# Reshaping an antibody interface against an ArsR family regulator

The surface this antibody covers spans helices, strands and connecting loops of a bacterial transcriptional regulator of the ArsR family. It mixes charged, polar and aromatic side chains.

Target sequence: MAKLNDQTLEHVAQRFKILGEPMRLRLLACLQQGERCVQDLVSETGAGQANVSKHLSLMISHGILGRRKEGLHVYYFIADDSVYDLCDLVCESIAEKAEGVQRLFSQAGG

Starting antibody variable domains: VH: EVTLKESGPALVKPTQTLTLTCTFSGFSLSTAGSGVGWIRQPPGKALEWLANIFYNDAKYYNPSLKNRLTISKDTSKNQVVLTMTNMDPVDTATYYCARGDSGAFSVWGQGTMVTVSS VL: DIQMTQSPSSLSASVGDRVTITCLASEDIYKNLAWYQQKPGKAPKLLIYAARRLQSGVPSRFSGSGSGTDYTLTISSLQPEDFATYYCQQNLQVQRTFGGGTKVEIK

In silico complex, binder last:
Amino acid sequence: MAKLNDQTLEHVAQRFKILGEPMRLRLLACLQQGERCVQDLVSETGAGQANVSKHLSLMISHGILGRRKEGLHVYYFIADDSVYDLCDLVCESIAEKAEGVQRLFSQAGG
Amino acid sequence: EVTLKESGPALVKPTQTLTLTCTFSGFSLSTAGSGVGWIRQPPGKALEWLANIFYNDAKYYNPSLKNRLTISKDTSKNQVVLTMTNMDPVDTATYYCARGDSGAFSVWGQGTMVTVSS
Amino acid sequence: DIQMTQSPSSLSASVGDRVTITCLASEDIYKNLAWYQQKPGKAPKLLIYAARRLQSGVPSRFSGSGSGTDYTLTISSLQPEDFATYYCQQNLQVQRTFGGGTKVEIK
């Protein structure tokens, strides 16, 4: 575990709070597959543009995402590659628990 | 655990439409972040990306082939289908489907060789 | 469209050698780069994703590094099973592009 002390505790807690939002996780899932402009993210998530832009700005300000301009378009991408490790770890843990529960009900109901 | 297998014709005549099916197991395309891509490789040549389809039905195509390609999925059958129109002898290649994960292709099918007769 | 240029196109090396393969992107890809190994008659196998992250099950002698436009795959001590063709691939854009490949042969 990382060294948690009074100075780092607040930063670690903030990172988890930023990642603990379903809309931001949905945006990260889209961005795992490559950069997107806002219009693409609106289309892929079905959310309103203001809502998408708000969440993107928050993740930019915390270094999770980056952005770049190409012509008249702004593209967002994952800048903090630790997101891949965290997603893999948490998703694997949840899948293992769901598999275990499903297996239990299949055996009991059988 | 995760496997993918390509199926379709080994031989296609020029101008005909190629239809390839990717049947996979060990993962679901309904899971957030998941995707399947198609890549081809002409004999002795480099890999060329063709198309991706993602869990949320977002679809992306190689721009140089965009007018010829269509990708679709049937999540209930764990299948992805690629259609390529107006085949030409230069399209002779091994065609792969692969699981998209973290922007990369983490698991690949064995590939299927498609020959377009002159 | 982001072009990926691999170098060298081929190289000869002996078992135990340190091998370095480079991949140059036509523009910054922000570490959105994967490396694949392909043996004759086989499908490619993912080695490295996100420029430096080792795929599960890949030996630690493989490593990736780089940023911006310049990326490197290193094999610290070449083994007999590492003679293959290696491809880089950018995934910043949803429109994936691959490098031309680097064939690693027995000297």
């Amino acid at each position: 575990m990382a060294k948690l002390n009074d100075q780092t505790l607040e930063h670690v807690a903030q990172r988890f709070k930023i990642l603990g939002e379903p809309m931001r996780l949905r945006l990260l899932a889209c961005l795992q597959q490559g950069e997107r402009c806002v219009q693409d993210l609106v289309s892929e998530t079905g959310a309103g543009q203001a809502n998408v832009s708000k969440h993107l700005s928050l993740m930019i300000s915390h270094g999770i995402l980056g952005r770049r301009k190409e012509g008249l378009h702004v593209y967002y991408f994952i800048a903090d590659d630790s997101v891949y490790d965290l997603c893999d770890l948490v998703c694997e843990s949840i899948a293992e628990k769901a598999e275990g529960v499903q297996r239990l009900f299949s055996q009991a109901g059988g | 655990e995760v496997t993918l297998k390509e199926s379709g014709p080994a031989l296609v005549k020029p101008t005909q439409t190629l239809t390839l099916t990717c049947t996979f197991s060990g993962f679901s395309l309904s899971t957030a972040g998941s995707g399947v891509g198609w890549i081809r490789q002409p004999p002795g040549k480099a890999l060329e990306w063709l198309a991706n389809i993602f869990y949320n039905d977002a679809k992306y195509y190689n721009p140089s082939l965009k007018n010829r390609l269509t990708i679709s999925k049937d999540t209930s059958k764990n299948q992805v289908v690629l259609t390529m129109t107006n085949m030409d002898p230069v399209d002779t290649a091994t065609y792969y489907c692969a699981r998209g994960d973290s922007g990369a292709f983490s698991v690949w099918g064995q590939g299927t060789m498609v020959t377009v007769s002159s | 469209d982001i072009q990926m240029t691999q170098s060298p196109s081929s190289l000869s090396a002996s078992v135990g050698d340190r091998v370095t393969i480079t991949c140059l992107a036509s523009e910054d890809i922000y570490k959105n780069l994967a490396w694949y190994q392909q043996k004759p008659g086989k499908a490619p196998k993912l080695l490295i994703y996100a420029a430096r992250r080792l795929q599960s099950g890949v030996p630690s002698r493989f490593s990736g590094s780089g940023s911006g436009t310049d990326y490197t795959l290193t094999i610290s001590s070449l083994q007999p099973e590492d003679f293959a063709t290696y491809y880089c691939q950018q995934n910043l854009q949803v429109q994936r592009t691959f490098g031309g490949g680097t064939k690693v042969e027995i000297k």

Every structure and every change in binding described here is computed, not measured. Antibody residues carry H: for the heavy chain or L: for the light chain, numbered sequentially along each, while target residues have no prefix. Each design is made from and compared with the reference, the best design so far, which is initially the starting antibody.

## 1. What does changing H:glycine 103 to proline do?

Predicted binding is about the same, so the reference stays. The glycine shares a backbone hydrogen bond with Gln32, whereas proline rests against Tyr84. H:Gly33 also loses its bond to Gln33. The new packing may offset these losses.

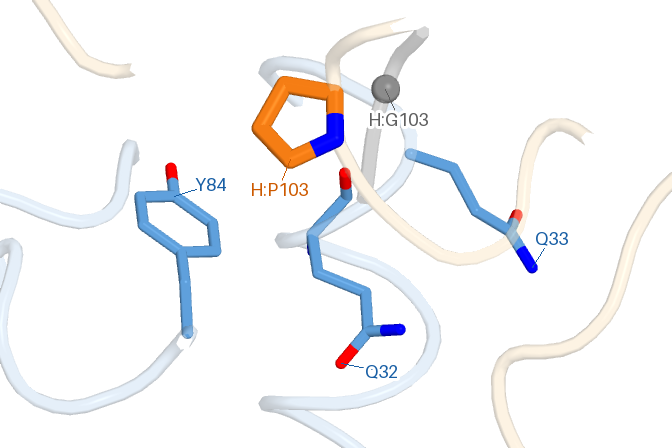
H:glycine 103 to proline, with the old side chain in gray, the new one in orange, and target residues Gln32, Gln33 and Tyr84 in blue. Throughout, dashed lines are the polar contacts of just the one model drawn; the text counts only contacts that most of the models share.

## 2. How does H:tyrosine 60 to asparagine fare?

The replacement is predicted to be harmless but brings no gain, and it is not kept. Tyrosine lies against Arg36 and hydrogen bonds to it and Glu44, while the shorter asparagine makes no lasting contact. Those interactions apparently add little here.

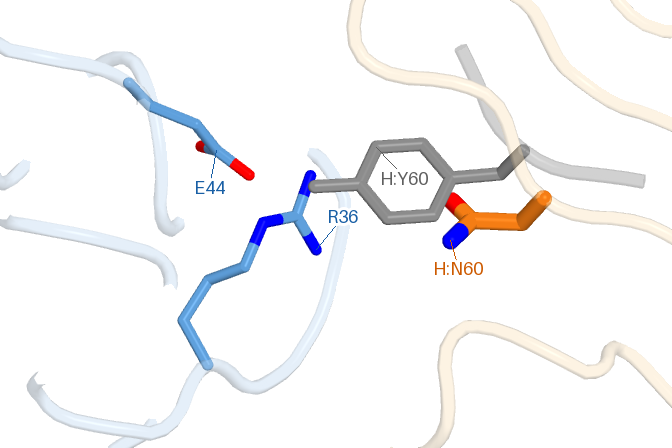
H:tyrosine 60 to asparagine, near Arg36 and Glu44.

## 3. What follows from L:tyrosine 30 to glutamate?

This design is expected to be a much weaker binder and is dropped. The tyrosine ring sits against Arg68 and Phe77, but with glutamate the antibody cannot be placed reliably. Although an acid might pair with Arg68, it is probably a poor substitute for a broad aromatic face.

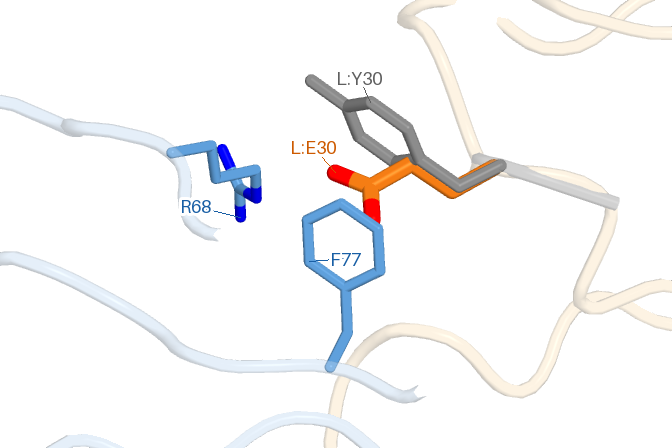
L:tyrosine 30 to glutamate, overlaid on the reference pose beside Arg68 and Phe77.

## 4. What about L:arginine 53 to histidine with L:leucine 92 to threonine?

The calculation strongly disfavors the pair, and the reference stands. L:Arg53 forms salt bridges with Asp81 and Asp85. L:Leu92 bonds to the Glu35 backbone and nestles among Glu35, Arg68 and Phe77. The variant has no dependable modelled complex, and lost charge, lost nonpolar surface or both could be responsible.

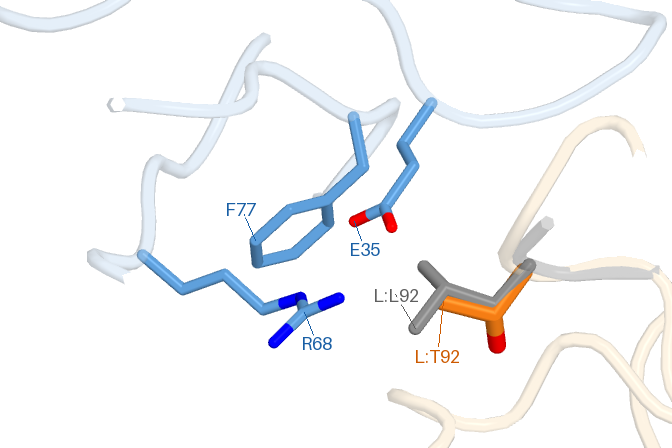
L:leucine 92 to threonine, overlaid on the reference pose with Glu35, Arg68 and Phe77.

## 5. What is the effect of L:valine 94 to glutamate?

It is predicted to be very harmful and is discarded. Valine only grazes the stretch from Gln33 to Arg36, so there is little packing to lose. The variant's placement is uncertain, but repulsion from Glu35 is a plausible cause.

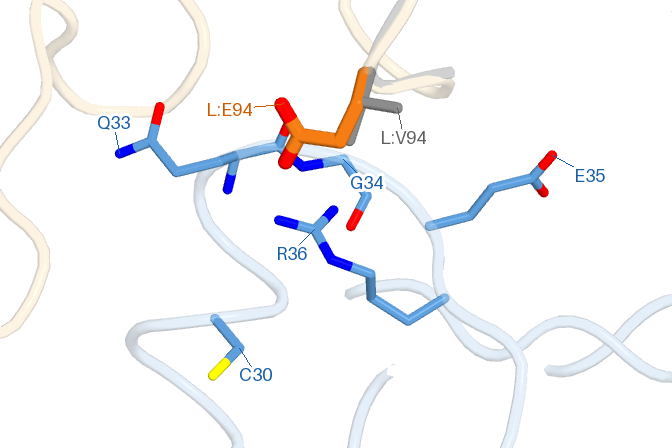
L:valine 94 to glutamate, overlaid on the reference pose near Gln33, Gly34, Glu35 and Arg36.

## 6. How do H:glycine 35 to leucine and L:glutamine 93 to arginine act together?

Predicted binding is stronger, and this design becomes the reference. H:Leu35 reaches Gln33, where glycine has no steady partner. L:Arg93 turns glutamine's faint contacts into a salt bridge with Glu35 and packing against Glu35 and Arg68, despite the latter's like charge.

The antibody also shifts. H:Phe54 meets Arg36, H:Gly103 gains a backbone bond to Gln33, and H:Tyr60 bonds to Asp40 in place of Glu44. H:Ser102 leaves Tyr84, and L:Glu27 loses its salt bridge to Arg68. Neither replacement can be credited alone.

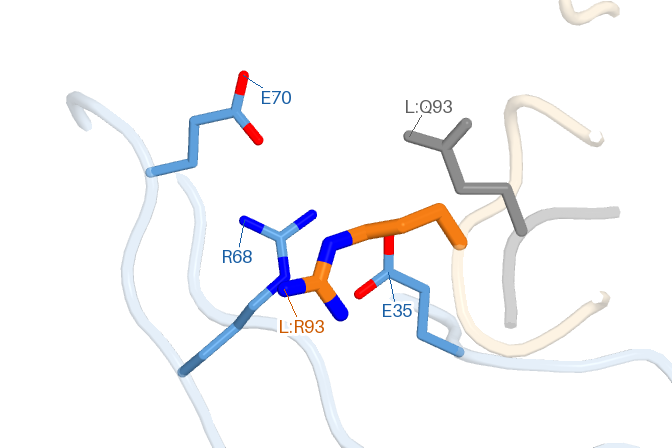
L:glutamine 93 to arginine, among Glu35, Arg68 and Glu70.

## 7. What comes of H:aspartate 101 to threonine with L:lysine 31 to arginine?

The two designs are about level by the score, so neither replacement is retained. Both residues at H:101 merely brush Gln33, and both at L:31 pack and form a salt bridge with Asp81, leaving the interface chemistry much as it is.

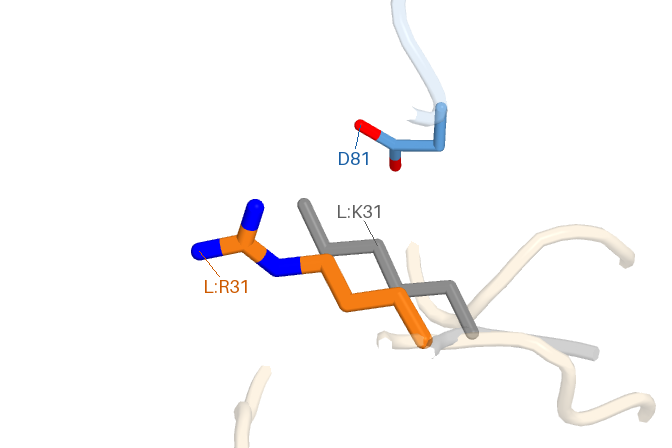
L:lysine 31 to arginine, beside Asp81.

## 8. How does L:leucine 92 to tryptophan compare?

It is far inferior by the score, and leucine stays. Leucine touches Phe77 while its backbone bonds to that of Glu35. Tryptophan yields no trustworthy arrangement. Together with the threonine design, this suggests a site sensitive to side-chain shape.

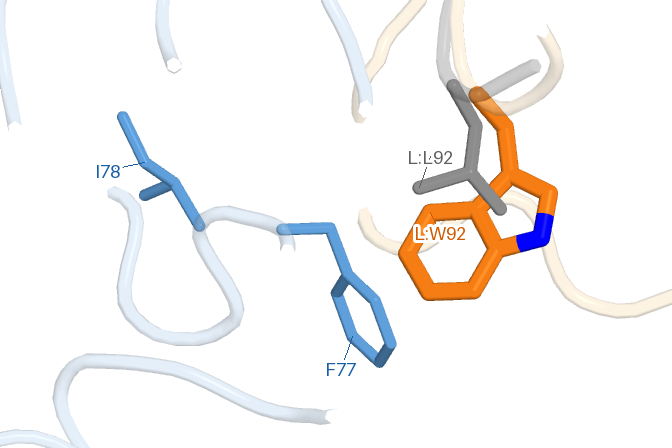
L:leucine 92 to tryptophan, overlaid on the reference pose by Phe77 and Ile78.

## 9. What happens with H:glycine 33 to alanine and L:valine 94 to arginine?

The calculation favors this design, which becomes the reference. H:Ala33 preserves the backbone bond to Gln33. L:Arg94 keeps valine's backbone bond and packing with Glu35, adds salt bridges to Glu35 and Glu70, and lies against Tyr75. These gains plausibly outweigh its closeness to Arg68 and the loss of L:Arg93 packing with Glu35, though alanine may contribute too.

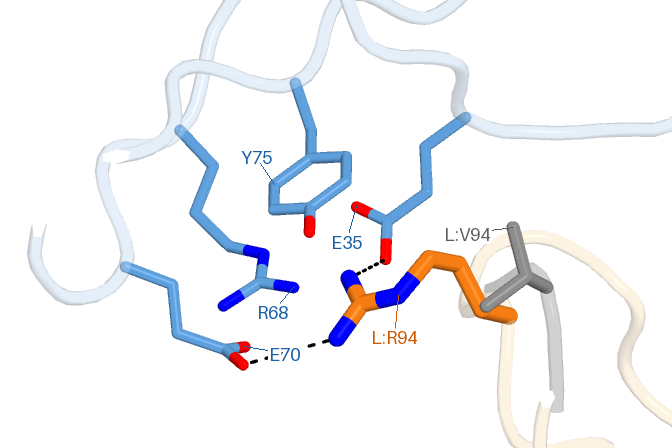
L:valine 94 to arginine, with Glu35, Arg68, Glu70 and Tyr75.

## 10. What if H:alanine 33 goes to glycine and L:arginine 94 to glutamine?

The result is expected to be a weaker binder and is set aside. The H:33 backbone bond persists. Glutamine hydrogen bonds to the backbones of Gln33 and Glu35 but gives up both salt bridges and Tyr75. Added packing of L:Arg53 with Asp85 and L:Arg93 with Glu35 seems not to compensate.

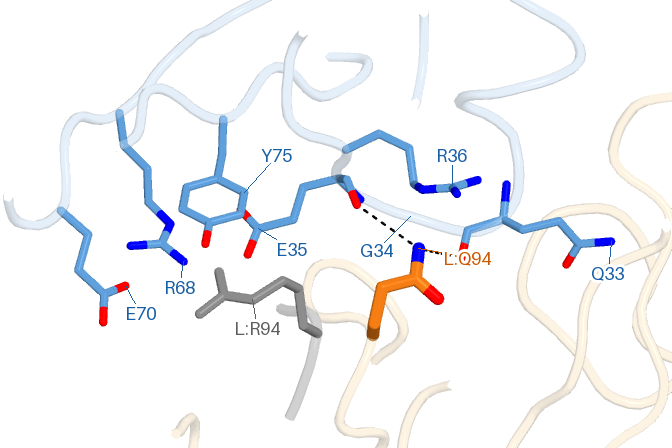
L:arginine 94 to glutamine, near Gln33, Glu35, Glu70 and Tyr75.

## 11. What does H:tyrosine 55 to serine change?

This replacement is predicted to be helpful and joins the reference. Tyrosine presses against Glu44, which serine hardly reaches, and H:Ala33 gains contact with Cy​s30. Removing the ring may let the neighboring loop settle closer, but the contacts do not fully explain the gain.

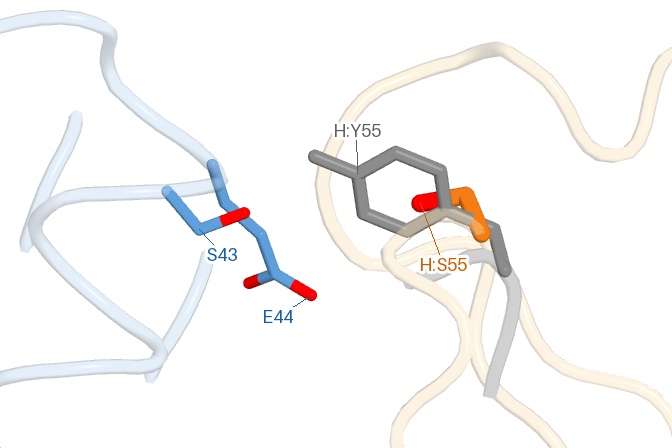
H:tyrosine 55 to serine, next to Ser43 and Glu44.

## 12. How do L:arginine 93 to glutamine and L:arginine 94 to valine fare?

Predicted binding is much weaker, so both arginines remain. L:Gln93 lies against Glu35 and Arg68, and L:Val94 retains the Glu35 backbone bond and the packing with Glu35 and Tyr75. What disappears is the salt bridging to Glu35 and Glu70, which points to charge as this pair's main contribution.

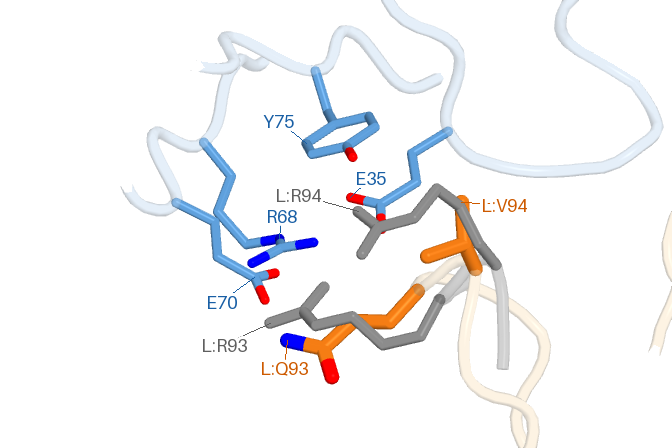
L:arginine 93 to glutamine and L:arginine 94 to valine, with Glu35, Arg68, Glu70 and Tyr75.

## 13. What results from H:alanine 58 to asparagine with H:glycine 103 to alanine?

The design is heavily disfavored by the calculation and is not adopted. H:Asn58 turns a faint touch on Asp40 into a hydrogen bond, and L:Arg53 gains contact with Tyr84. However, H:Ala103 loses the backbone bond to Gln33 while keeping that to Gln32, and H:Ala33 leaves Cys30.

A side chain at H:103 may disturb this fit. Proline is tolerated in design 1, but there the glycine it replaces has no Gln33 bond to lose.

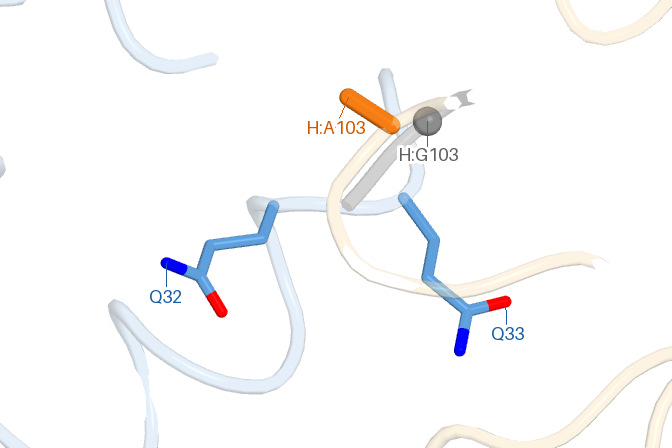
H:glycine 103 to alanine, beside Gln32 and Gln33.

## 14. And H:alanine 33 to tyrosine with H:glycine 103 to glutamate?

Together they are predicted to be very harmful, leaving the reference unchanged. Tyrosine keeps alanine's contacts and adds Ala29, while glutamate keeps the Gln32 backbone bond and leans on that residue. Yet both H:103 and H:Gly100 lose their backbone bonds to Gln33. Extra bulk at either position may disrupt the fit around this glutamine.

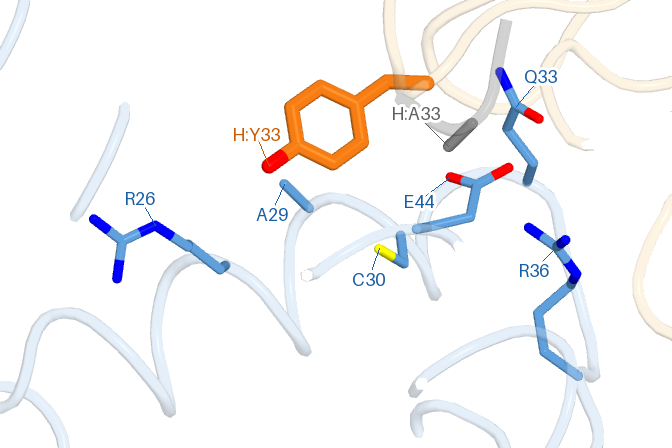
H:alanine 33 to tyrosine, near Ala29, Cys30 and Gln33.

## 15. What do H:phenylalanine 54 to tryptophan and L:leucine 92 to tyrosine do?

They give a design far inferior by the score, and neither is kept. In the reference, H:Phe54 lies against Gln33 and Arg36, and L:Leu92 against Phe77. No convincing complex emerges with the larger side chains. Crowding is possible at either site, although design 8 makes L:92 a suspect.

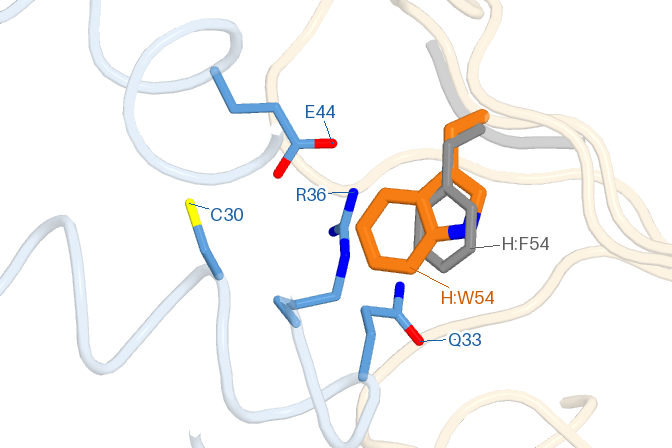
H:phenylalanine 54 to tryptophan, overlaid on the reference pose with Cys30, Gln33, Arg36 and Glu44.

## 16. How does H:serine 102 to asparagine combine with L:arginine 94 to glutamine?

Predicted binding is weaker, and the reference holds. Asparagine hydrogen bonds to Gln32, which serine only skims. Glutamine again bonds to the backbones of Gln33 and Glu35 while losing the salt bridges and Tyr75. The echo of design 10 suggests that removing L:Arg94 is the cost, though neither design isolates it.

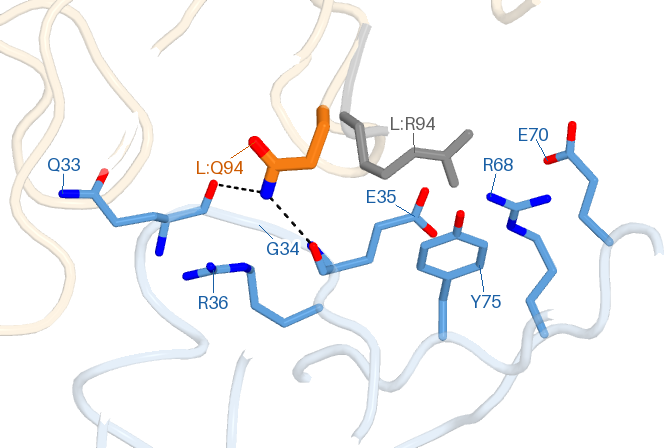
L:arginine 94 to glutamine, shown with Gln33, Glu35, Glu70 and Tyr75.

## Which design ranks highest overall?

Design 11 does, and it is expected to be a much stronger binder than the starting antibody. It carries H:Ala33, H:Leu35, H:Ser55, L:Arg93 and L:Arg94, and its interface is modelled with confidence.

Its sequence: VH: EVTLKESGPALVKPTQTLTLTCTFSGFSLSTAASLVGWIRQPPGKALEWLANIFSNDAKYYNPSLKNRLTISKDTSKNQVVLTMTNMDPVDTATYYCARGDSGAFSVWGQGTMVTVSS VL: DIQMTQSPSSLSASVGDRVTITCLASEDIYKNLAWYQQKPGKAPKLLIYAARRLQSGVPSRFSGSGSGTDYTLTISSLQPEDFATYYCQQNLRRQRTFGGGTKVEIK

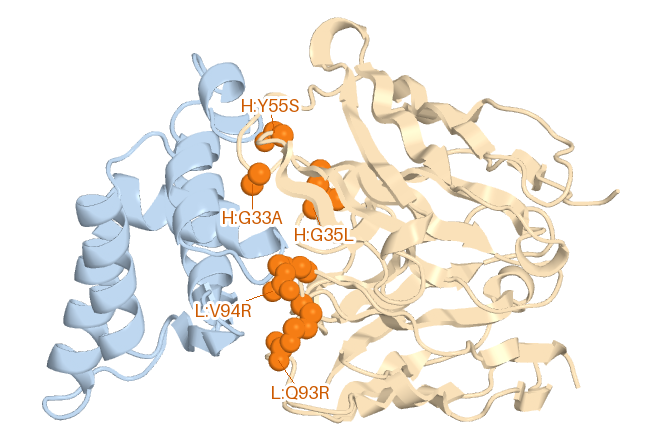
The whole final complex, with the target in pale blue, the antibody in pale orange, and side chains that differ from the start as orange spheres.

## What does this target want from a binder?

The predictions favor positive charge opposite the target's acidic patches. The clearest case is L:Arg93 and L:Arg94, facing Glu35 and Glu70. L:Lys31, L:Arg52 and L:Arg53 meet the patch formed by Asp81, Asp85 and Asp88, though their individual importance is less certain. Around Phe77, the preference is for an aromatic ring at L:30 and leucine at L:92.

In the heavy chain, the predictions favor a close fit around Gln33, with nonpolar packing from H:Leu35 and H:Phe54 and backbone bonds from the small H:Ala33, H:Gly100 and H:Gly103. Serine is preferred to tyrosine at H:55.

They disfavor glutamate at L:30 or L:94, tryptophan at L:92, and removal of the arginine pair. Paired replacements also caution against other shapes at L:92, and against larger side chains that gain local contacts at the expense of the backbone bonds to Gln33.